The target is FliS, a flagellar secretion chaperone from Gammaproteobacteria, in a sequence that may be one domain of the whole protein. FliS is best known for holding flagellin subunits before their export. The binder is a 63-residue minibinder that places three helices against a mostly helical surface of the chaperone. No laboratory test stands behind anything said here about binding: every structure and every effect was computed with a structure prediction model.

Target sequence: MSYSAGRATQAYASVGAQSQVSAASPHRLIQLLMDGALARLAIAKGHMQRREVPQKVTAVNRTMSIIDGLRMSLDHSIDSSMSDNLENLYDYMNRRLLLANINNDIGGLDEVSSLLRELKEAWDAIPSGLQGADSNSESLTAVTM

Starting binder sequence: MPKDLLERFRKYRKSKSSSNSEEKEELKELMRKFREITLRGPIEKAKKDPEFAAFFKKLVDDL

The predicted pose of the binder on its target:
């Protein structure tokens, strides 16, 4: 997988302007991020149980980076009350992870894992037709009206 | 703690076969917004902010 191959068009192609690239790619991208964070939490828990501190810190920090990416990418122009709630949830997760990392608190890792799993299950449950008009193929303005 | 939002997500998953049309429509709108808020940000922000695009690509590449 090439980092430098002009893959900025990959993100652009996810909105359908570059045709033939699957619009499902953006939804799948979010799934991969959530699953990646959950996988790294499981890795961090294992390292914490074995007192492998450097590896635990690395895994927790990677989890926090993914969550911060999800937080920073939120679109606050659509429904700011809901996006603020999502942002607060992501912020809580990272605050909890920071404390769990400092205190070697397995319960904190389990709590964040449970919250993230809830989000992932909700994300997976979104049917493609729930958007109203097709937001991935053409004009985004037509989707919201 | 955003307990109310997660509880509403759970309601959606459980109410897919519900006959209460008002509650069903409310929960559908919730999920539509969840999708749009989450998908539109990375797409639109990456177009306008090369530093964000590089950061986000690194997140994905390092999975």
């Amino acid at each position: 997988m090439s980092y430098s191959a002009g893959r900025a068009t990959q993100a652009y192609a996810s909105v359908g302007a570059q045709s033939q690239v699957s619009a499902a790619s953006p939804h799948r991208l979010i799934q991969l991020l959530m699953d990646g964070a959950l996988a790294r939490l499981a890795i961090a828990k294992g390292h914490m149980q074995r007192r492998e501190v450097p590896q635990k810190v690395t895994a927790v920090n990677r989890t926090m980076s993914i969550i911060d990416g999800l937080r920073m990418s939120l679109d606050h122009s659509i429904d700011s009350s809901m996006s603020d709630n999502l942002e607060n949830l992501y912020d809580y997760m990272n605050r909890r992870l920071l404390l769990a990392n400092i205190n070697n608190d397995i319960g904190g890792l389990d709590e964040v894992s449970s919250l993230l799993r809830e989000l992932k299950e909700a994300w997976d449950a979104i049917p493609s037709g729930l958007q109203g008009a097709d937001s991935n193929s053409e004009s985004l303005t037509a989707v919201t009206m | 703690m955003p307990k109310d939002l997660l509880e509403r997500f759970r309601k959606y998953r459980k109410s897919k076969s519900s006959s209460n049309s008002e509650e069903k429509e409310e929960l559908k709108e919730l999920m539509r917004k969840f999708r749009e808020i989450t998908l539109r940000g990375p797409i639109e922000k990456a177009k306008k902010d090369p530093e964000f695009a590089a950061f986000f690509k690194k997140l994905v590449d390092d999975l």

The site is largely greasy, built from leucines, isoleucines and methionines together with Trp123, Tyr90 and Tyr92 of the target, and it is edged by charged residues such as Asp79, Glu118 and Glu121. In the starting model, the binder's helix 1 set Leu5, Leu6 and Phe9 against the target's Met82, Leu86, Leu89 and Leu119. Helix 2 ran through the middle, with Phe34 and Ile37 buried among nonpolar side chains and Lys33 paired with the target's Asp79. Helix 3 added Phe52, Phe55, Phe56 and Leu59. Each step below changed the current lead, which at first was this starting design.

The first step was p.Pro42Ser/p.Asp62Gln. Pro42, in helix 2, lay against the target's Ser73, while Asp62, near the end of helix 3, touched Arg62 and hydrogen-bonded through its backbone to the target's Arg40 and Arg62. With both substitutions, the binder was predicted to hold the target just as firmly, so the current lead stayed. Ser42 gained a backbone hydrogen bond with Ser73, but Gln62 kept only the backbone bond to Arg40. These small changes may have offset each other.

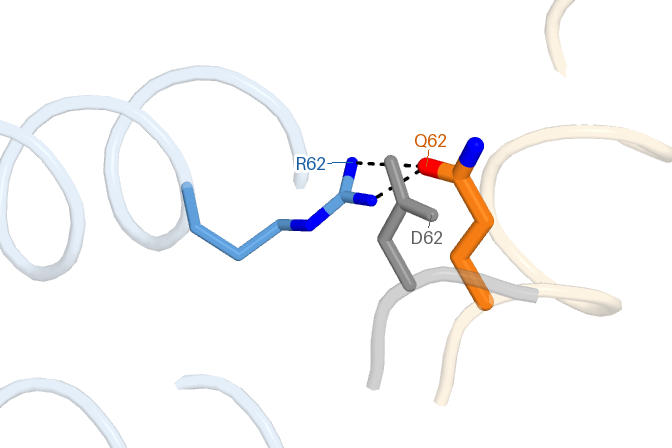
Close-up of p.Asp62Gln near the target's Arg62, with the old side chain in gray, the new one in orange and the target's residue in blue. Here and below, any dashes link polar atoms that lie close in one sampled model; the text follows the consensus of the predictions, so the two can differ.

Next came p.Lys28Thr/p.Leu59Met. Lys28, in helix 2, only grazed the target's Leu130, and Leu59, in helix 3, sat on Leu33, Ser65 and Ile66. Swapping in the pair was predicted to leave an equally good binder of the target, and the lead did not change. Thr28 rested on Leu130, and Met59 kept Leu33 and Ile66 while trading Ser65 for Gly69. Methionine is about as large and as nonpolar as leucine, which probably explains the tolerance.

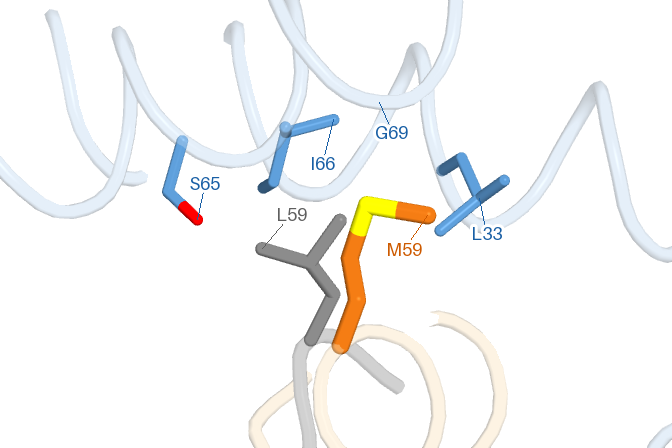
Close-up of p.Leu59Met with the target's Leu33, Ser65, Ile66 and Gly69.

The third step, p.Phe55Asn, replaced a helix 3 aromatic that covered the target's Gly69 and Met72. The binding outlook was likely neutral, and the lead was kept. Asn55 had no lasting contact with the target, so the phenylalanine's contacts seem to have contributed little, perhaps because its neighbors held helix 3 in place.

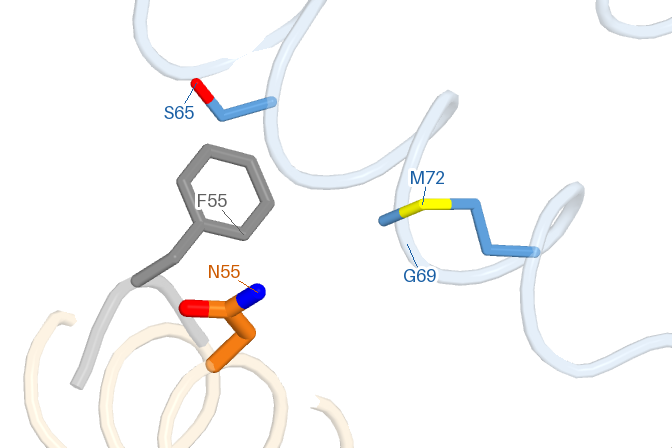
Close-up of p.Phe55Asn with the target's Ser65, Gly69 and Met72.

In p.Arg13Met, the altered residue sat on helix 1, where Arg13 touched the target's Glu121 and Ala125 and formed a salt bridge with Glu121. In silico, the substitution should not alter affinity for the target, and the lead stood. Met13 still lay along Glu121 and Ala125 and also reached Ala122. The added nonpolar contact may have made up for the lost charge pair.

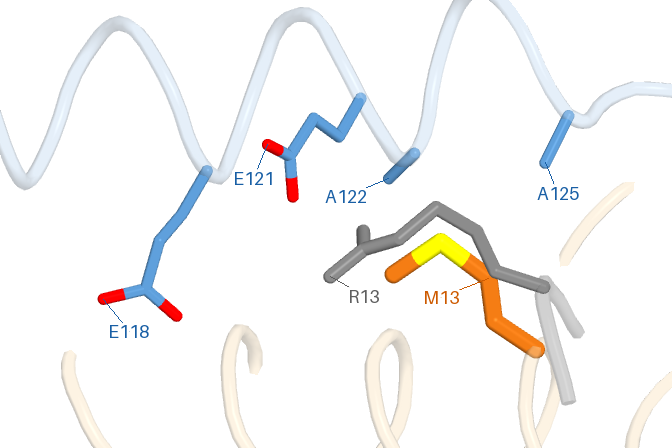
Close-up of p.Arg13Met with the target's Glu118, Glu121, Ala122 and Ala125.

Then p.Pro2Trp altered the start of helix 1, where Pro2 met only the target's Leu89. With tryptophan there, the binder was predicted to hold the target more firmly, a plain gain, and this design became the current lead. Trp2 spread over Asn85, Asn88, Leu89, Tyr92 and Leu115. A large aromatic side chain probably suits this patch because it can cover much more of it than proline can.

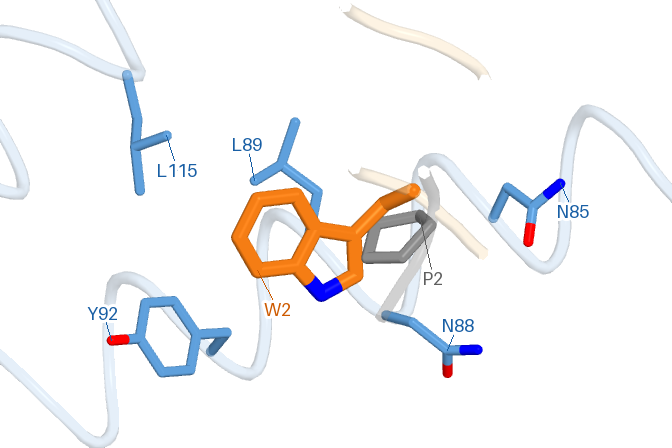
Close-up of p.Pro2Trp with the target's Asn85, Asn88, Leu89, Tyr92 and Leu115.

The following step was p.Leu6Asn/p.Ile37Lys. Leu6, in helix 1, touched the target's Leu89 and Leu119. Ile37, in helix 2, was enclosed by Leu74, Ile78, Met82 and Ser83 and shared a backbone hydrogen bond with Asp75. Swapping in both was predicted to leave a much weaker binder of the target, and they were dropped. The model could not place the variant reliably, so its new contacts cannot be read. Putting polar and charged groups among nonpolar residues is a likely cause, though the two effects cannot be separated.

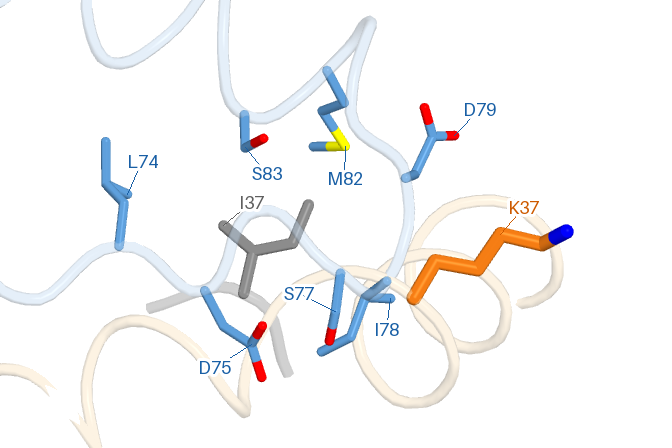
Close-up of p.Ile37Lys, laid onto the earlier design's pose, with the target's Leu74, Asp75, Ser77, Ile78, Asp79, Met82 and Ser83.

In p.Arg35Ile, the helix 2 residue being replaced lay on the target's Trp123, Ile126, Leu130 and Gln131, and its side chain hydrogen-bonded to the backbone of Gln131 and Gly132. The binding outlook was likely negative, a plain loss, and the lead remained. Ile35 kept Trp123, Ile126 and Gln131 but lost Leu130 and the hydrogen bonds. Those losses are visible, but the contacts do not establish that they caused the drop.

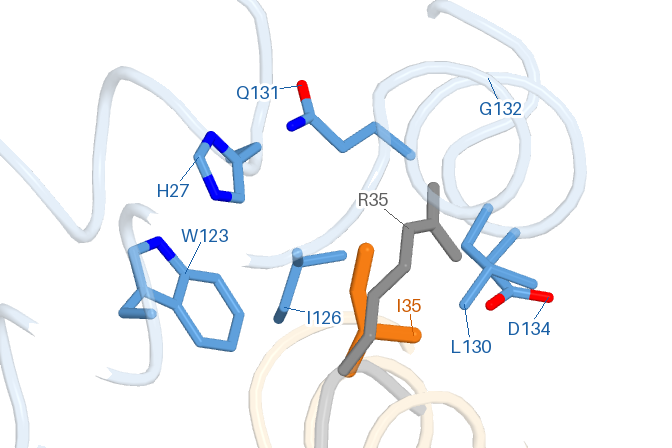
Close-up of p.Arg35Ile with the target's His27, Trp123, Ile126, Leu130, Gln131, Gly132 and Asp134.

Position 42 returned in p.Pro42Val/p.Asp62Glu. Pro42 still touched the target's Ser73, and Asp62 now had just its backbone hydrogen bond to Arg40. In silico, the pair should raise affinity for the target, again plainly, and it was carried into the current lead. Val42 bonded backbone to backbone with Ser73 and also reached Leu140, while Glu62 kept the bond to Arg40. The added nonpolar contact at Leu140 is a plausible source of the gain, but the pair was never split.

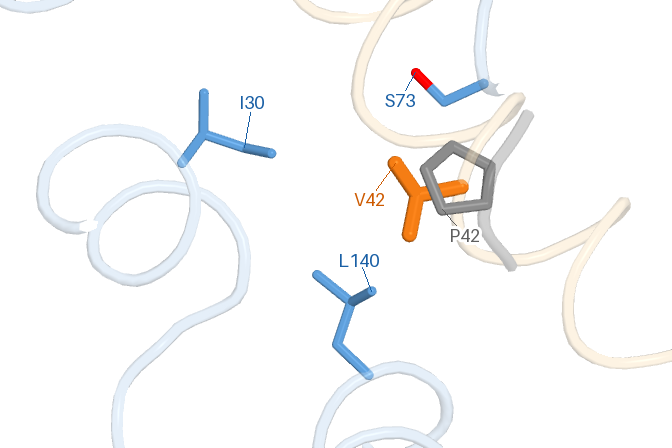
Close-up of p.Pro42Val with the target's Ile30, Ser73 and Leu140.

The next step was p.Leu5Ile/p.Phe9Asp/p.Glu62Ile. Leu5 touched the target's Met82 and Leu86, Phe9 touched Met82 and Ala122, and Glu62 bonded to Arg40 through its backbone. With all three, the binder was predicted to hold the target far less firmly, and the lead was retained. No dependable placement emerged, so the contacts are silent. The aspartate, a charge in a nonpolar spot, is the natural suspect but not a proven one.

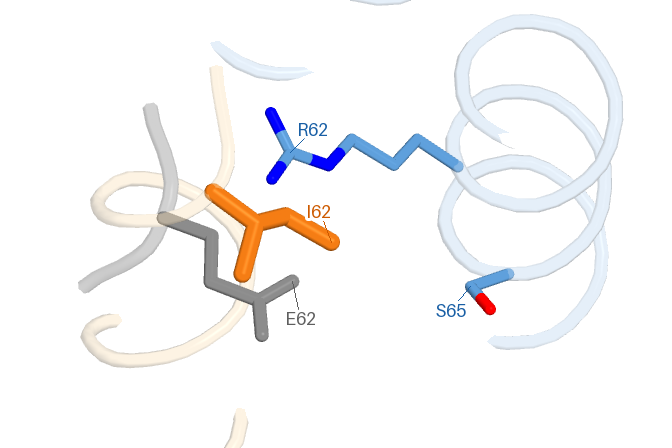
Close-up of p.Glu62Ile with the target's Arg62 and Ser65.

After that came p.Trp2Gln/p.Met31Val/p.Arg35Glu. Trp2 covered the target's Asn88, Leu89, Tyr92 and Leu115, Met31 sat on Ala122 and Ile126, and Arg35 touched Ile126, Leu130 and Gln131 with a side-chain hydrogen bond to the backbone of Leu130. Swapping in the trio was predicted to leave a far weaker binder of the target, so it was discarded. Gln2 held nothing steadily, Val31 kept only Ile126, and Glu35 touched Trp123, Ile126 and Gln131. The loss of the broad aromatic contact at position 2 probably contributed, in a share that cannot be fixed.

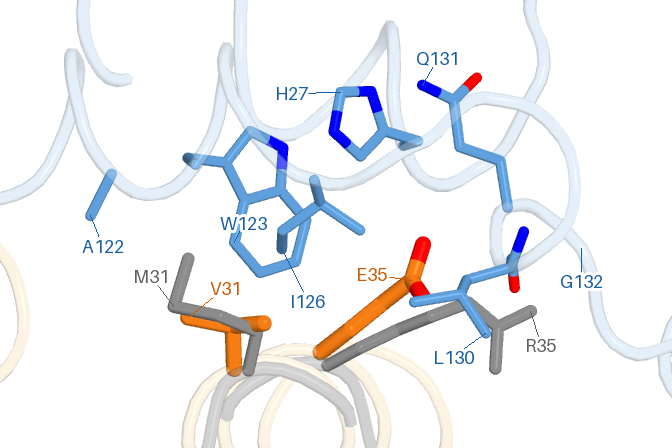
Close-up of p.Arg35Glu and p.Met31Val with the target's His27, Ala122, Trp123, Ile126, Leu130, Gln131 and Gly132.

In p.Leu30Val/p.Gly41Glu/p.Glu62Asp, Leu30 touched the target's Met82, Gly41 passed close to Ser73, Leu74 and Asp75, and Glu62 made its backbone bond to Arg40. The binding outlook was strongly negative, and the lead held. The variant had no trustworthy pose. One possibility is that Glu41 brought a bulky negative charge close to the target's Asp75.

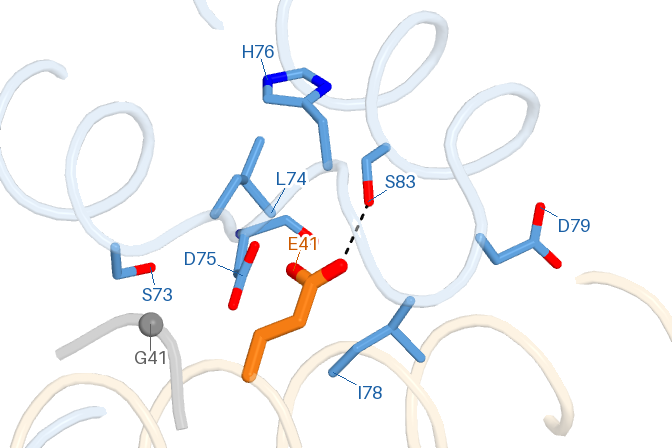
Close-up of p.Gly41Glu with the target's Ser73, Leu74, Asp75, His76, Ile78, Asp79 and Ser83.

A single substitution followed, p.Phe9Val, at the helix 1 residue resting on the target's Met82 and Ala122. In silico, it should lower affinity for the target, by a plain margin, and it was not kept. Val9 made only slight contact with Glu118 and Ala122. The smaller side chain probably left part of the nonpolar surface uncovered.

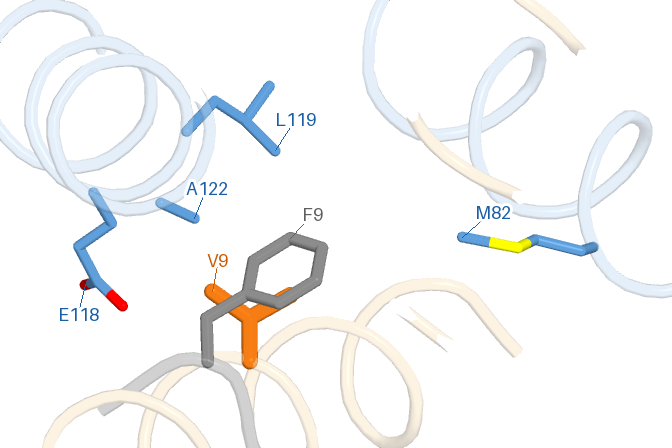
Close-up of p.Phe9Val with the target's Met82, Glu118, Leu119 and Ala122.

Position 13 came up again in p.Arg13Met/p.Asp61Asn. In this lead, Arg13 only brushed the target's Glu121, and Asp61, in helix 3, touched nothing steadily. With the two substitutions, the binder was predicted to hold the target just as firmly, and the lead was unchanged. Met13 settled on Glu121, Ala122 and Ala125, while Asn61 merely brushed Gln18. The edge of the site seems to accept either a charged or a nonpolar side chain at position 13.

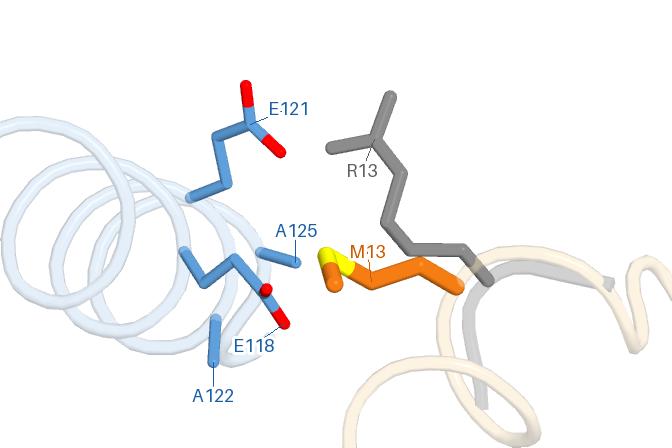
Close-up of p.Arg13Met in the newer lead, with the target's Glu118, Glu121, Ala122 and Ala125.

The next combination was p.Met1Thr/p.Gly41Phe/p.Phe55Tyr. Met1 hydrogen-bonded through its backbone to the target's Asn85, Gly41 passed near Ser73, Leu74 and Asp75, and Phe55 covered Gly69 and Met72. Swapping in all three was predicted to leave a much weaker binder of the target, and the lead stayed. Phe41 touched the same three residues more fully, and the Tyr55 side chain bonded to the backbone of Ser65, yet Val42 lost its backbone bond with Ser73. Bulk at position 41 may have disturbed that neighbor, though the contacts do not settle it.

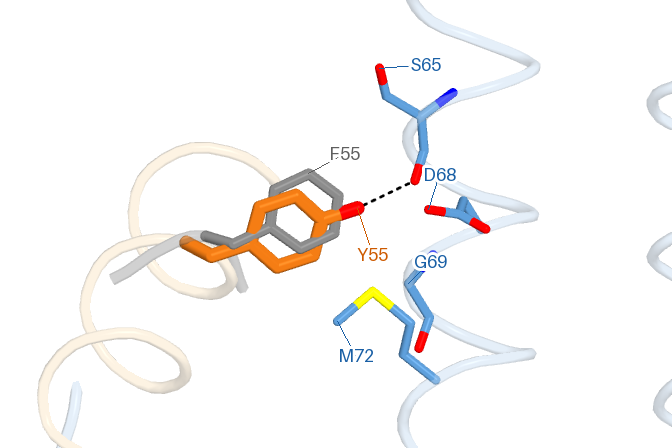
Close-up of p.Phe55Tyr with the target's Ser65, Asp68, Gly69 and Met72.

With p.Lys11Glu/p.Arg40Lys, Lys11 had no steady contact and the binder's Arg40, in helix 2, touched the target's Ile78. The binding outlook was likely neutral, and the lead was kept. Glu11 remained free of the target, while Lys40 touched Asp75 and Ile78. Keeping a positive charge at position 40 probably made that exchange easy to tolerate.

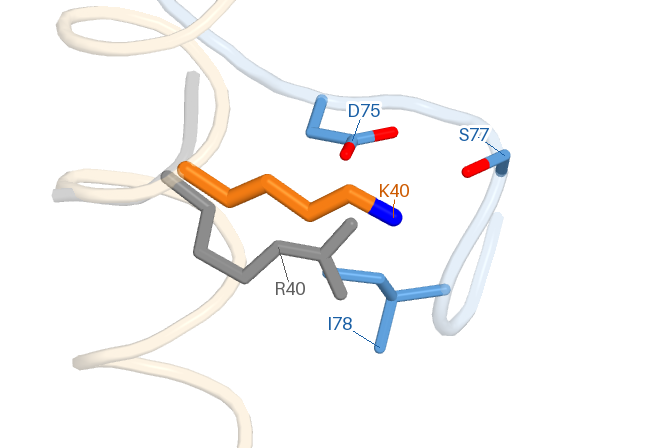
Close-up of p.Arg40Lys with the target's Asp75, Ser77 and Ile78.

Next, p.Arg35Gly removed the side chain that touched the target's Ile126, Leu130 and Gln131 and bonded to the backbone of Leu130. In silico, this should not alter affinity for the target, and the lead remained. Gly35 only skimmed Trp123 and Ile126. The arginine's contacts therefore appear dispensable, which leaves the poorer result with isoleucine unexplained.

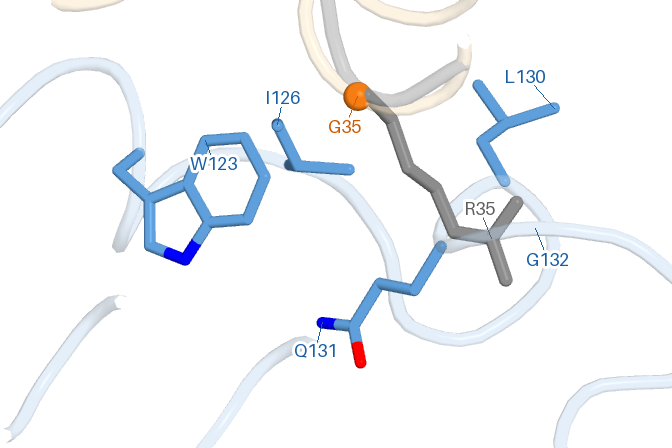
Close-up of p.Arg35Gly with the target's Trp123, Ile126, Leu130, Gln131 and Gly132.

Three helix 2 substitutions then came together, p.Leu30Val/p.Thr38His/p.Leu39Thr. Leu30 touched the target's Met82, Thr38 touched Ile30 and Trp123, and Leu39 lay on Pro26, His27 and Trp123. With this trio, the binder was predicted to hold the target more firmly, a plain gain, and it became the current lead. Val30 and Thr39 kept their predecessors' contacts, while His38 added Leu74 and Leu86 and hydrogen-bonded to Tyr90. A larger side chain that is both aromatic and polar may suit this mixed pocket, although the credit belongs to the trio.

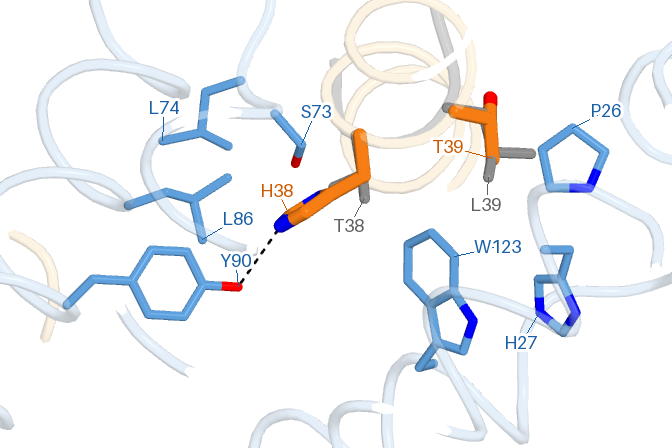
Close-up of p.Thr38His and p.Leu39Thr with the target's Pro26, His27, Ser73, Leu74, Leu86, Tyr90 and Trp123.

The substitution p.Arg35Gly was then tried in this newer lead, where Arg35 touched the target's Trp123 and Ile126. Swapping it in was predicted to leave an equally good binder of the target, and the lead did not move. Gly35 made only faint contact with Trp123, Ile126, Gln131 and Gly132, so this side chain again seems to matter little.

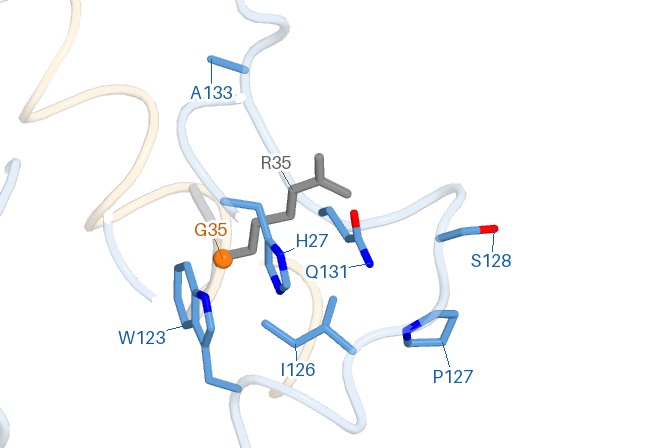
Close-up of p.Arg35Gly in the newer lead, with the target's His27, Trp123, Ile126, Pro127, Ser128, Gln131 and Ala133.

That was the last step. The overall best design was therefore the lead carrying p.Pro2Trp, p.Leu30Val, p.Thr38His, p.Leu39Thr, p.Pro42Val and p.Asp62Glu, and it was predicted to be a far better binder than the start.

Final binder sequence: MWKDLLERFRKYRKSKSSSNSEEKEELKEVMRKFREIHTRGVIEKAKKDPEFAAFFKKLVDEL

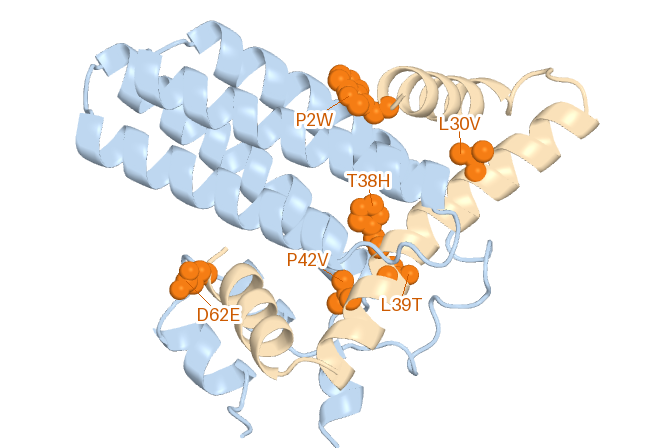
The whole final complex, with the target in pale blue, the binder in pale orange and the side chains that differ from the start shown as orange spheres.

Taken together, the predictions favor a binder that covers this target's greasy groove with well-filled nonpolar side chains. At position 2 they favor a broad aromatic, the clearest single gain, and at position 9 they favor phenylalanine over the smaller valine. Leu6 and Ile37 are best left nonpolar, since asparagine and lysine there failed together. Phe34 and Phe56 also make broad nonpolar contacts, but neither was tested. Valine at position 42 and histidine at 38 look favorable, each with the caution that it arrived in company.

Polar groups seem most useful where they have a partner, as His38 has in the target's Tyr90 and Lys33 in Asp79. The rim is more forgiving: position 13 accepted arginine or methionine, and position 35 accepted arginine or glycine but did worse with isoleucine. Position 55 tolerated asparagine, so its aromatic ring is not clearly needed. The predictions advise against acidic or polar residues facing the nonpolar core, and they give reason to leave Gly41 alone, because both combinations that enlarged it fared far worse, even though neither isolates its effect.